Researcher: How does a small protein grip a mostly helical surface where oily side chains lie among serines, histidines and arginines? It has to cover the nonpolar parts without stranding polar groups away from water. The target is a bacterial anti-sigma factor antagonist, and its partner is a 68-residue minibinder.

Target: MRFTVEIRDGVLLVSLLADLTFDWFMEFDEQIRQALAPQVTHGILDLSRAHHLDSSGLGVIARLHRDLKARGGGLILAGVVPPIDNLLQMVGFHHHLRMYPTLEEALATLRLAPRTPQN

Starting binder: SPFFFFIPPGMSKDEIVKTANEMIEELEEKGKMSKKEIKKLRKIVKKYKKTGNVKDLFLIIAIILINL

Co-folded model of the target and the binder:
Amino acid sequence: MRFTVEIRDGVLLVSLLADLTFDWFMEFDEQIRQALAPQVTHGILDLSRAHHLDSSGLGVIARLHRDLKARGGGLILAGVVPPIDNLLQMVGFHHHLRMYPTLEEALATLRLAPRTPQN
Amino acid sequence: SPFFFFIPPGMSKDEIVKTANEMIEELEEKGKMSKKEIKKLRKIVKKYKKTGNVKDLFLIIAIILINL
């Protein structure tokens, strides 16, 4: 399994378990769109288990953010630490998406409870 | 536009470059990106035009889309 998806209190929660790359970015994009219920306006993408993003991963992140913005919300990035932080800044994503070093901080911005300890 | 995310088969490199340049002009005209950012993006488009490298194409798409 390369990622997880859930809807919690109307928020899309996605966690990467591997690097989002050309190998599977289309499957990821398709499954996220299938999971995206009409009432969902905000999402959190947890990058804490990814070590690298390529341009396909950046493209999917941008598309998901635009989709959520069209609904009145947006995408928040969690687990944003070097080197991924440096990459996102180099391509200018920090001007458009809120980014946090931890999932806990990202959850707090949307008033979601912390994940259960079994994670 | 949604079709920029995943360029369908059959769209030529020249058509992609032309569309990208048109969108870059719009972003610059509307002040959506700094001059430094625009210059950088135009360099990536020129590289894509020369090489056809799909990684450069997806980078162009990501940068345009996040700035729309």

Modeller: Every structure and binding effect discussed here is computed, and none is measured. Substitutions are always in the binder, and each variant is built on the running best, initially the starting design.

Researcher: Do F5Y, K40Y and I66T together cost any predicted binding?

Modeller: Yes, a great deal is predicted to be lost. Originally, binder Phe5 rests on target Arg63, and binder Lys40 grazes target Met90. Binder Ile66, in helix 3, nestles among target Ala62, His65, Phe93, His96 and Leu97, with a backbone hydrogen bond to that His96. The variant has no reliable placement. Small, polar threonine may suit this pocket poorly, but its effect isn't isolated.

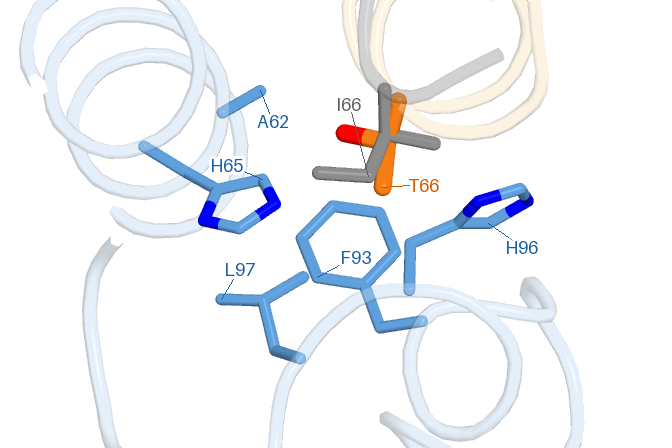
I66T beside target Ala62, His65, Phe93, His96 and Leu97, with the old side chain gray, the new one orange and target residues blue. Dashes in these pictures mark polar contacts in a single prediction; the discussion ignores those that don't recur across predictions.

Researcher: Do L59E and L65E give the target a stronger predicted partner?

Modeller: No, a far weaker one in the model, with no dependable pose. In helix 3, binder Leu59 brushes target Ser55, Leu58 and Val91, while binder Leu65 lies against target Ala62 and Arg63. Burying carboxylates there is probably costly, even near an arginine.

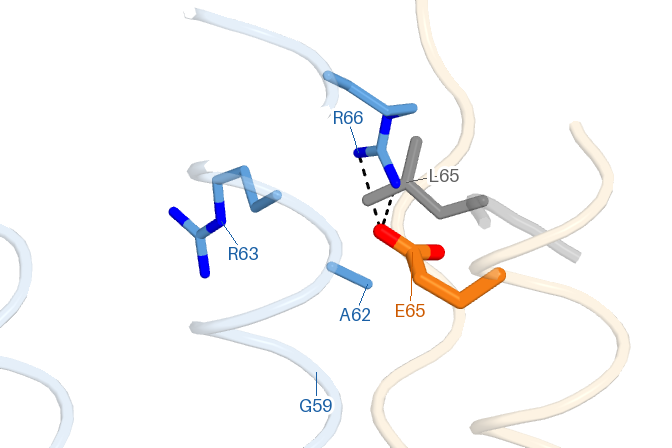
L65E with target Gly59, Ala62, Arg63 and Arg66.

Researcher: Can the F58Y, L59S variant out-bind the running best in the model?

Modeller: No, it is predicted to fall far short. Binder Phe58 sits against target Phe22, Phe25, Ser55 and Ser56, and the variant cannot be placed with confidence. Adding a hydroxyl to that ring and swapping the neighbouring leucine for serine both make helix 3 more polar, and either could be responsible.

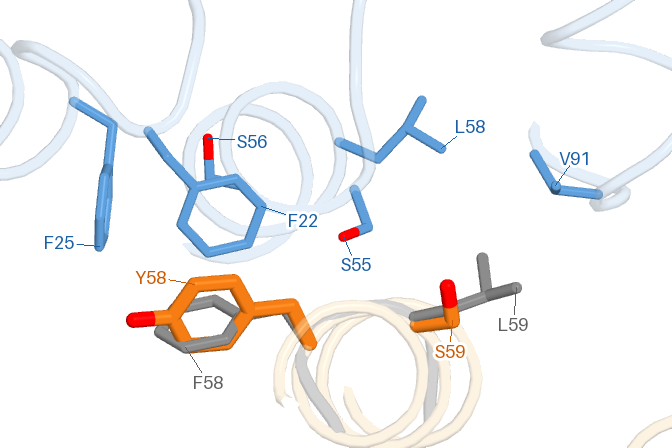
F58Y and L59S laid onto the earlier pose, with target Phe22, Phe25, Ser55, Ser56, Leu58 and Val91.

Researcher: Is F6L deleterious to predicted binding?

Modeller: No, it is predicted to be advantageous, and it becomes the running best. Phe6, in the binder's N-terminal loop, lies against target Phe25, Asp29 and Arg63, whereas the leucine makes no lasting contact. The contacts don't explain the gain.

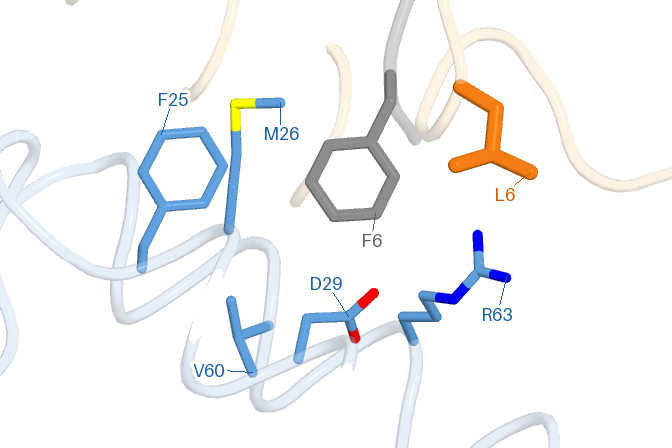
F6L with target Phe25, Met26, Asp29, Val60 and Arg63.

Researcher: Is the I66Y, N67T variant a stronger or weaker predicted binder?

Modeller: Much weaker, by prediction, and without a trustworthy pose. It replaces both the binder's pocket-filling Ile66 and its Asn67, which hydrogen-bonds to target His96. Tyrosine may be too bulky, though losing the asparagine could also matter.

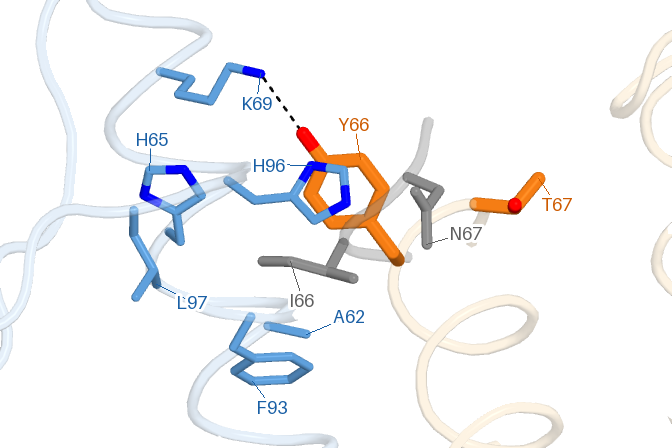
I66Y and N67T with target Ala62, His65, Phe93, His96 and Leu97.

Researcher: Does I66D alone cost anything?

Modeller: Yes, predicted binding drops sharply, and no convincing pose remains. This isolates binder position 66. Aspartate brings a charge where isoleucine meets target Phe93 and Leu97, so the pocket probably needs a nonpolar occupant.

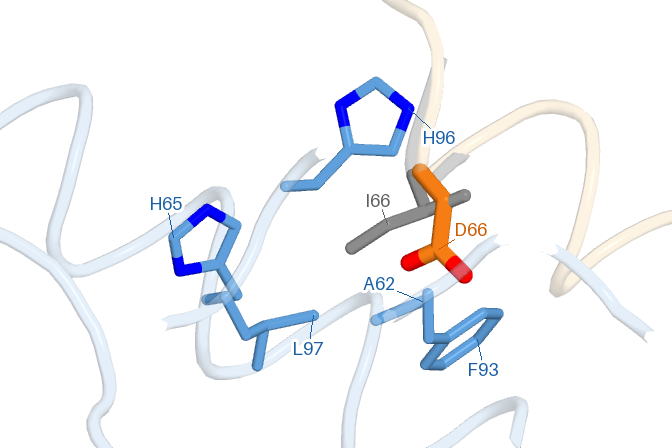
I66D laid onto the earlier pose, with target Ala62, His65, Phe93, His96 and Leu97.

Researcher: Would A62I with I63F be expected to make a stronger partner?

Modeller: No, a much weaker one is expected. In helix 3, binder Ala62 sits on target Leu58, and binder Ile63 only skims target Val91. The variant's position is uncertain. Both side chains grow, so crowding may hold the helix off the target.

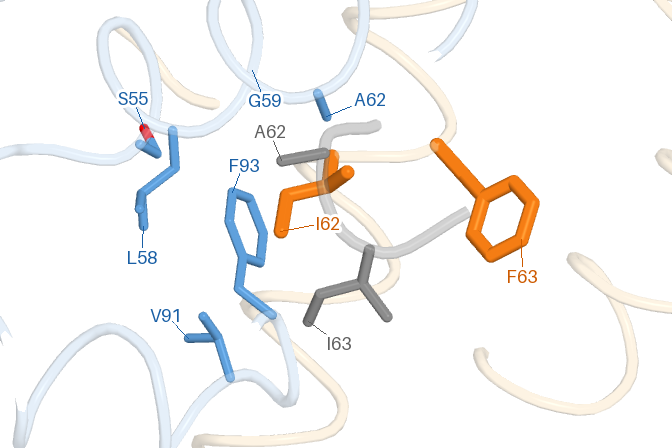
A62I and I63F with target Ser55, Leu58, Gly59, Ala62, Val91 and Phe93.

Researcher: Can I61Y out-bind the running best in the predictions?

Modeller: Yes, it is predicted to, and it is carried forward. Binder Ile61, in helix 3, has no persistent contact, but the tyrosine reaches target Gly59, and binder Ala62 picks up target Phe93. Glycine leaves the target's backbone exposed, plausibly offering a broad ring somewhere to lie.

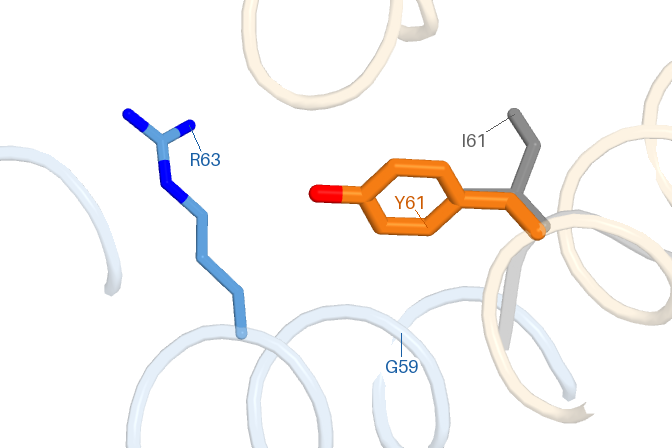
I61Y with target Gly59 and Arg63.

Researcher: Is the K55L, L65V variant modelled as stronger or weaker?

Modeller: Stronger in the model, so both helix 3 substitutions join the running best. Binder Leu55 keeps the lysine's contact with target Phe22 and its backbone hydrogen bond to target Ser55. Binder Val65 still meets target Ala62 and Arg66 but leaves Arg63. Binder Val54 and Leu59 gain contacts with target Phe22 and Ser55, respectively. Leucine may suit an aromatic neighbour better than lysine does, but neither substitution can be credited alone.

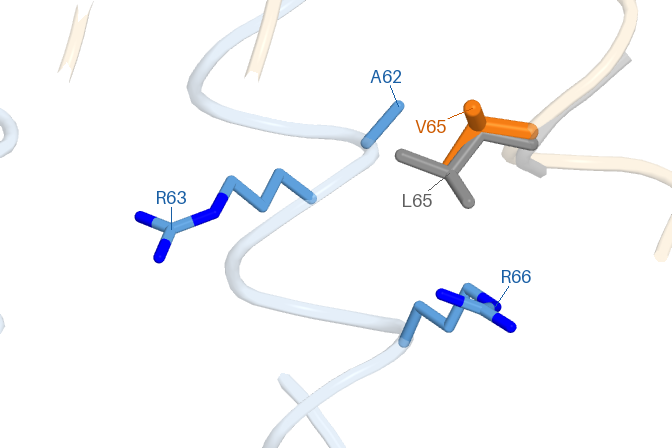
L65V with target Ala62, Arg63 and Arg66.

Researcher: Is pairing I7D with F58L deleterious?

Modeller: No, it is predicted to be neutral, and the running best stands. Binder loop position 7 has no regular contact either way. Binder Leu58 covers target Phe22, Phe25, Ser55 and Ser56 as phenylalanine does, while packing against that Ser55 passes from binder Leu59 to Leu55. A hydrophobic side chain apparently suffices at 58, without a ring.

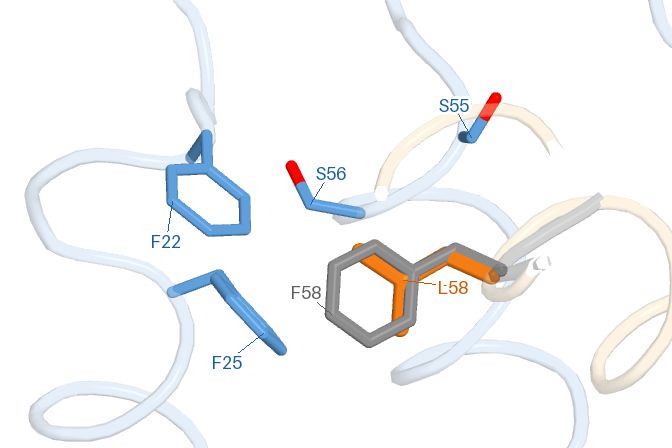
F58L with target Phe22, Phe25, Ser55 and Ser56.

Researcher: Does F3L cost us anything?

Modeller: No cost; predicted binding holds, though the substitution isn't kept. Binder loop position 3 loses its contact with target Phe25, while binder Phe5 settles against target Phe25, Asp29 and Val60, which may compensate.

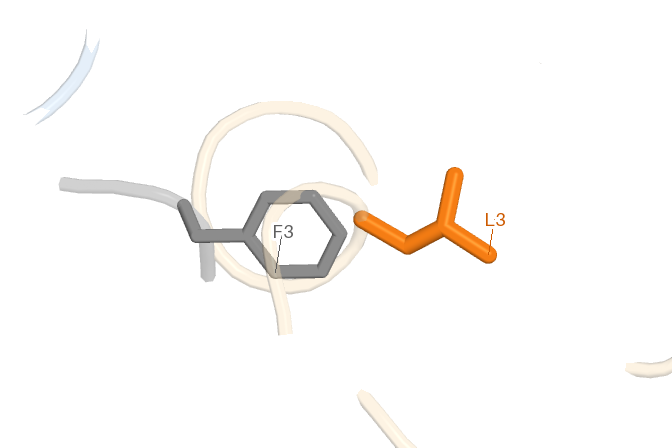
F3L, with the old binder laid onto the new pose.

Researcher: Do F3S, I7D and L41V give a stronger predicted partner?

Modeller: No, a weaker one is predicted. Binder Ser3 gives up target Phe25, and this time no replacement contact appears. Binder positions 7 and 41, the latter in helix 2, have no stable contact before or after. Uncovering the target's ring is a plausible cause, though not an isolated one.

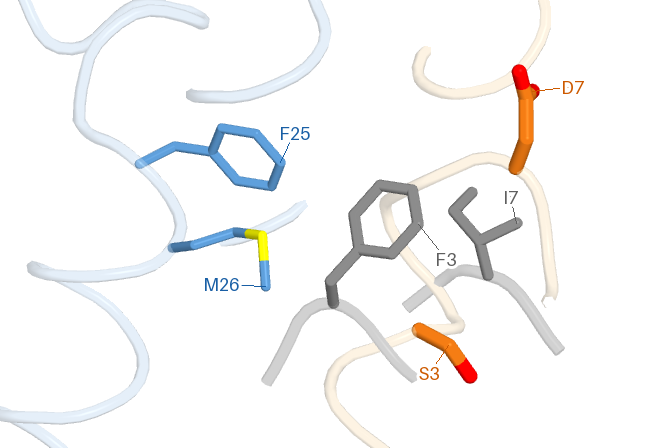
F3S and I7D with target Phe25 and Met26.

Researcher: Can the P2S, I66Y variant beat the running best?

Modeller: No, its computed binding falls far short, and it docks differently. Binder loop position 2 loses target Arg33, and binder Tyr66 ends up on target Met26, away from the isoleucine's pocket. That again suggests tyrosine fits poorly, although a second substitution again accompanies it.

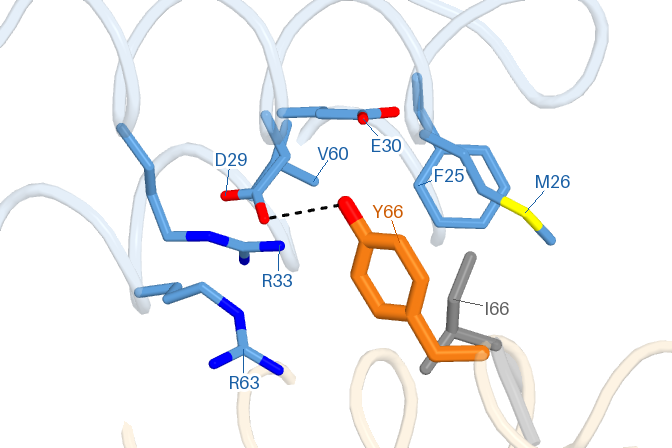
I66Y, with the old binder laid onto the new pose, near target Phe25, Met26, Asp29 and Arg33.

Researcher: Are F3R and E37L deleterious together?

Modeller: Yes, severely so in the prediction, and the binder shifts. Binder Arg3 loses the phenylalanine's contact with target Phe25. In helix 2, binder Leu37 loses the glutamate's glancing touch on target Gly92 and His95. A charged side chain may cover the aromatic patch poorly, but either substitution could contribute.

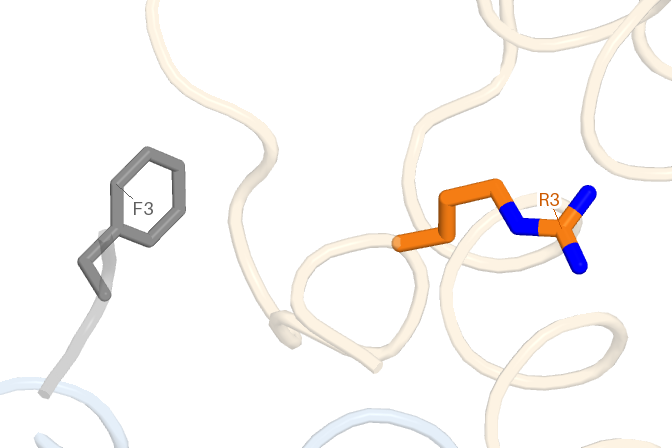
F3R, with the old binder laid onto the new pose.

Researcher: Is D56F predicted to bind more strongly or more weakly?

Modeller: More weakly, the model says. Neither residue at this helix 3 position holds a target contact, yet neighbouring binder Leu55 loses target Phe22. The effect seems indirect, perhaps through how the helix sits.

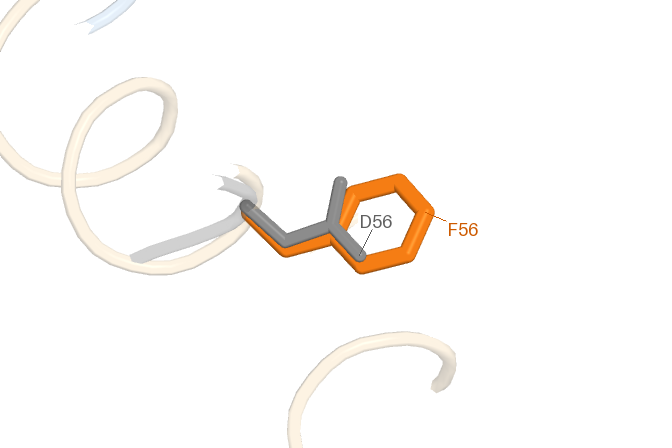
D56F on the binder.

Researcher: Is there a cost to combining P2L, E37Q and A62T?

Modeller: Yes, a large loss of predicted binding. Binder Thr62 keeps alanine's contacts with target Leu58 and Phe93, adds target Gly59, and hydrogen-bonds to the backbone of target Ser55 and Gly59. However, binder Leu2 loses target Arg33, binder Leu59 loses target Ser55, and binder Gln37 grazes only target His95. The cause isn't isolated, but extra hydrogen bonds evidently guarantee nothing.

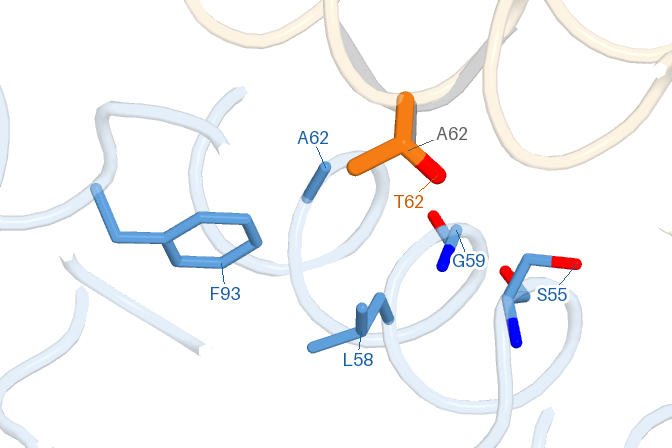
A62T with target Ser55, Leu58, Gly59, Ala62 and Phe93.

Researcher: Does I7D by itself make a stronger predicted partner?

Modeller: No, an equivalent one in the model, so it isn't adopted here. Neither isoleucine nor aspartate engages the target steadily, which probably explains why this loop position tolerates a charge.

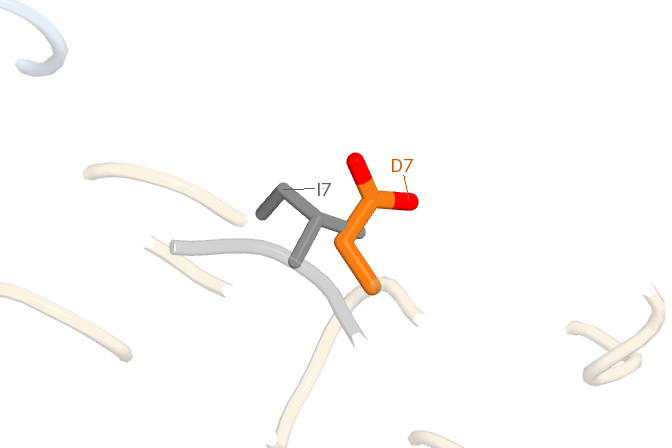
I7D on the binder.

Researcher: Can the F5L, I7D, E29K variant out-bind the running best in the model?

Modeller: Yes, it is predicted to, and all three are kept. Binder Leu5 loses the phenylalanine's contact with target Arg63. Binder positions 7 and 29, the latter in helix 1, remain without lasting contacts. Meanwhile binder Pro2 gains target Phe25 and Met26, so the loop may seat better. With I7D neutral alone, F5L, E29K or the combination could be responsible.

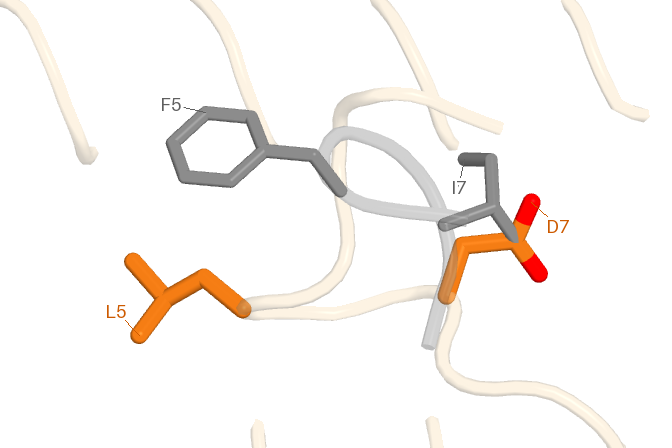
F5L and I7D, with the old binder laid onto the new pose.

Researcher: Is the L55I, Y61W, A62T variant expected to be stronger or weaker?

Modeller: Far weaker, by prediction, and in another pose. Binder Ile55 leaves target Phe22 and Ser55 and merely brushes Met90 and Val91. Binder position 61 moves from target Gly59 to Phe22, Ser55 and Ser56, hydrogen-bonding to that Ser55. Binder Thr62 trades target Leu58 and Phe93 for faint contact with the target's Gly59 and Ala62. Added bulk or branching may unseat helix 3.

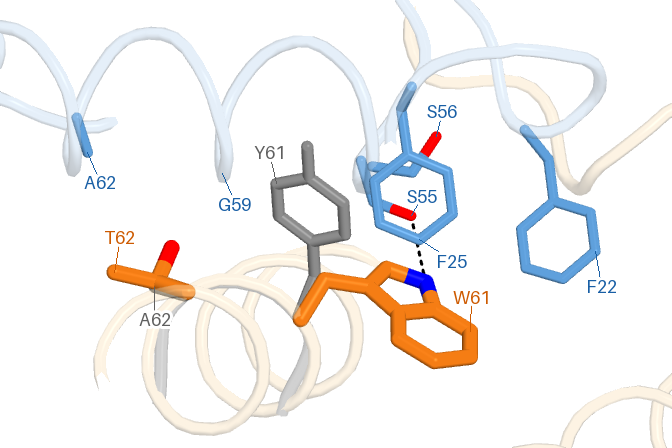
Y61W and A62T, with the old binder laid onto the new pose, near target Phe22, Ser55, Ser56 and Gly59.

Researcher: Which design is best overall?

Modeller: The one carrying F5L, F6L, I7D, E29K, K55L, I61Y and L65V. It is predicted to bind far better than the start, with a confidently modelled interface.

Final binder: SPFFLLDPPGMSKDEIVKTANEMIEELEKKGKMSKKEIKKLRKIVKKYKKTGNVLDLFLIYAIIVINL

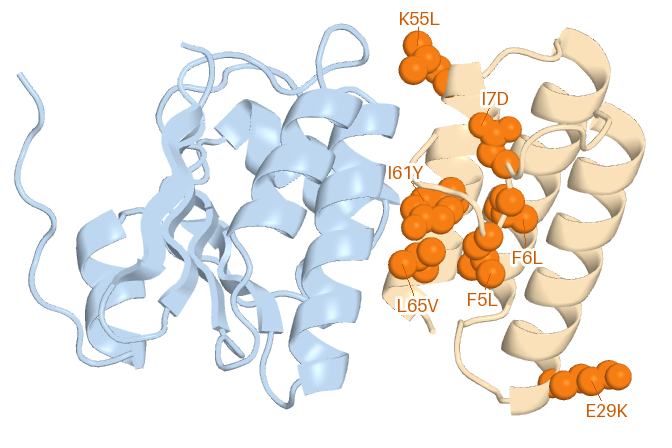
The final complex, with the target pale blue, the binder pale orange and side chains that differ from the start as orange spheres.

Researcher: What does this target want from a binder?

Modeller: The predictions favor a largely nonpolar face on helix 3. Binder Ile66 fills the pocket around target Phe93, His96 and Leu97, with binder Asn67 hydrogen-bonding to that histidine. Binder position 58 takes phenylalanine or leucine against target Phe22 and Phe25, beside binder Val54 and Leu55. Tyrosine at binder 61 is favored over target Gly59, and valine serves at binder 65. Binder 62 seems best left as alanine, although larger residues appear only alongside other substitutions.

In the loop, the predictions favor keeping target Phe25 covered, as binder Pro2 and Phe3 finally do, and prefer leucine to phenylalanine at binder 6. They disfavor aspartate at binder 66 and phenylalanine at binder 56. On the less direct evidence of combined substitutions, they also argue against threonine or tyrosine at binder 66, and polar or charged replacements at binder 3, 58, 59 and 65.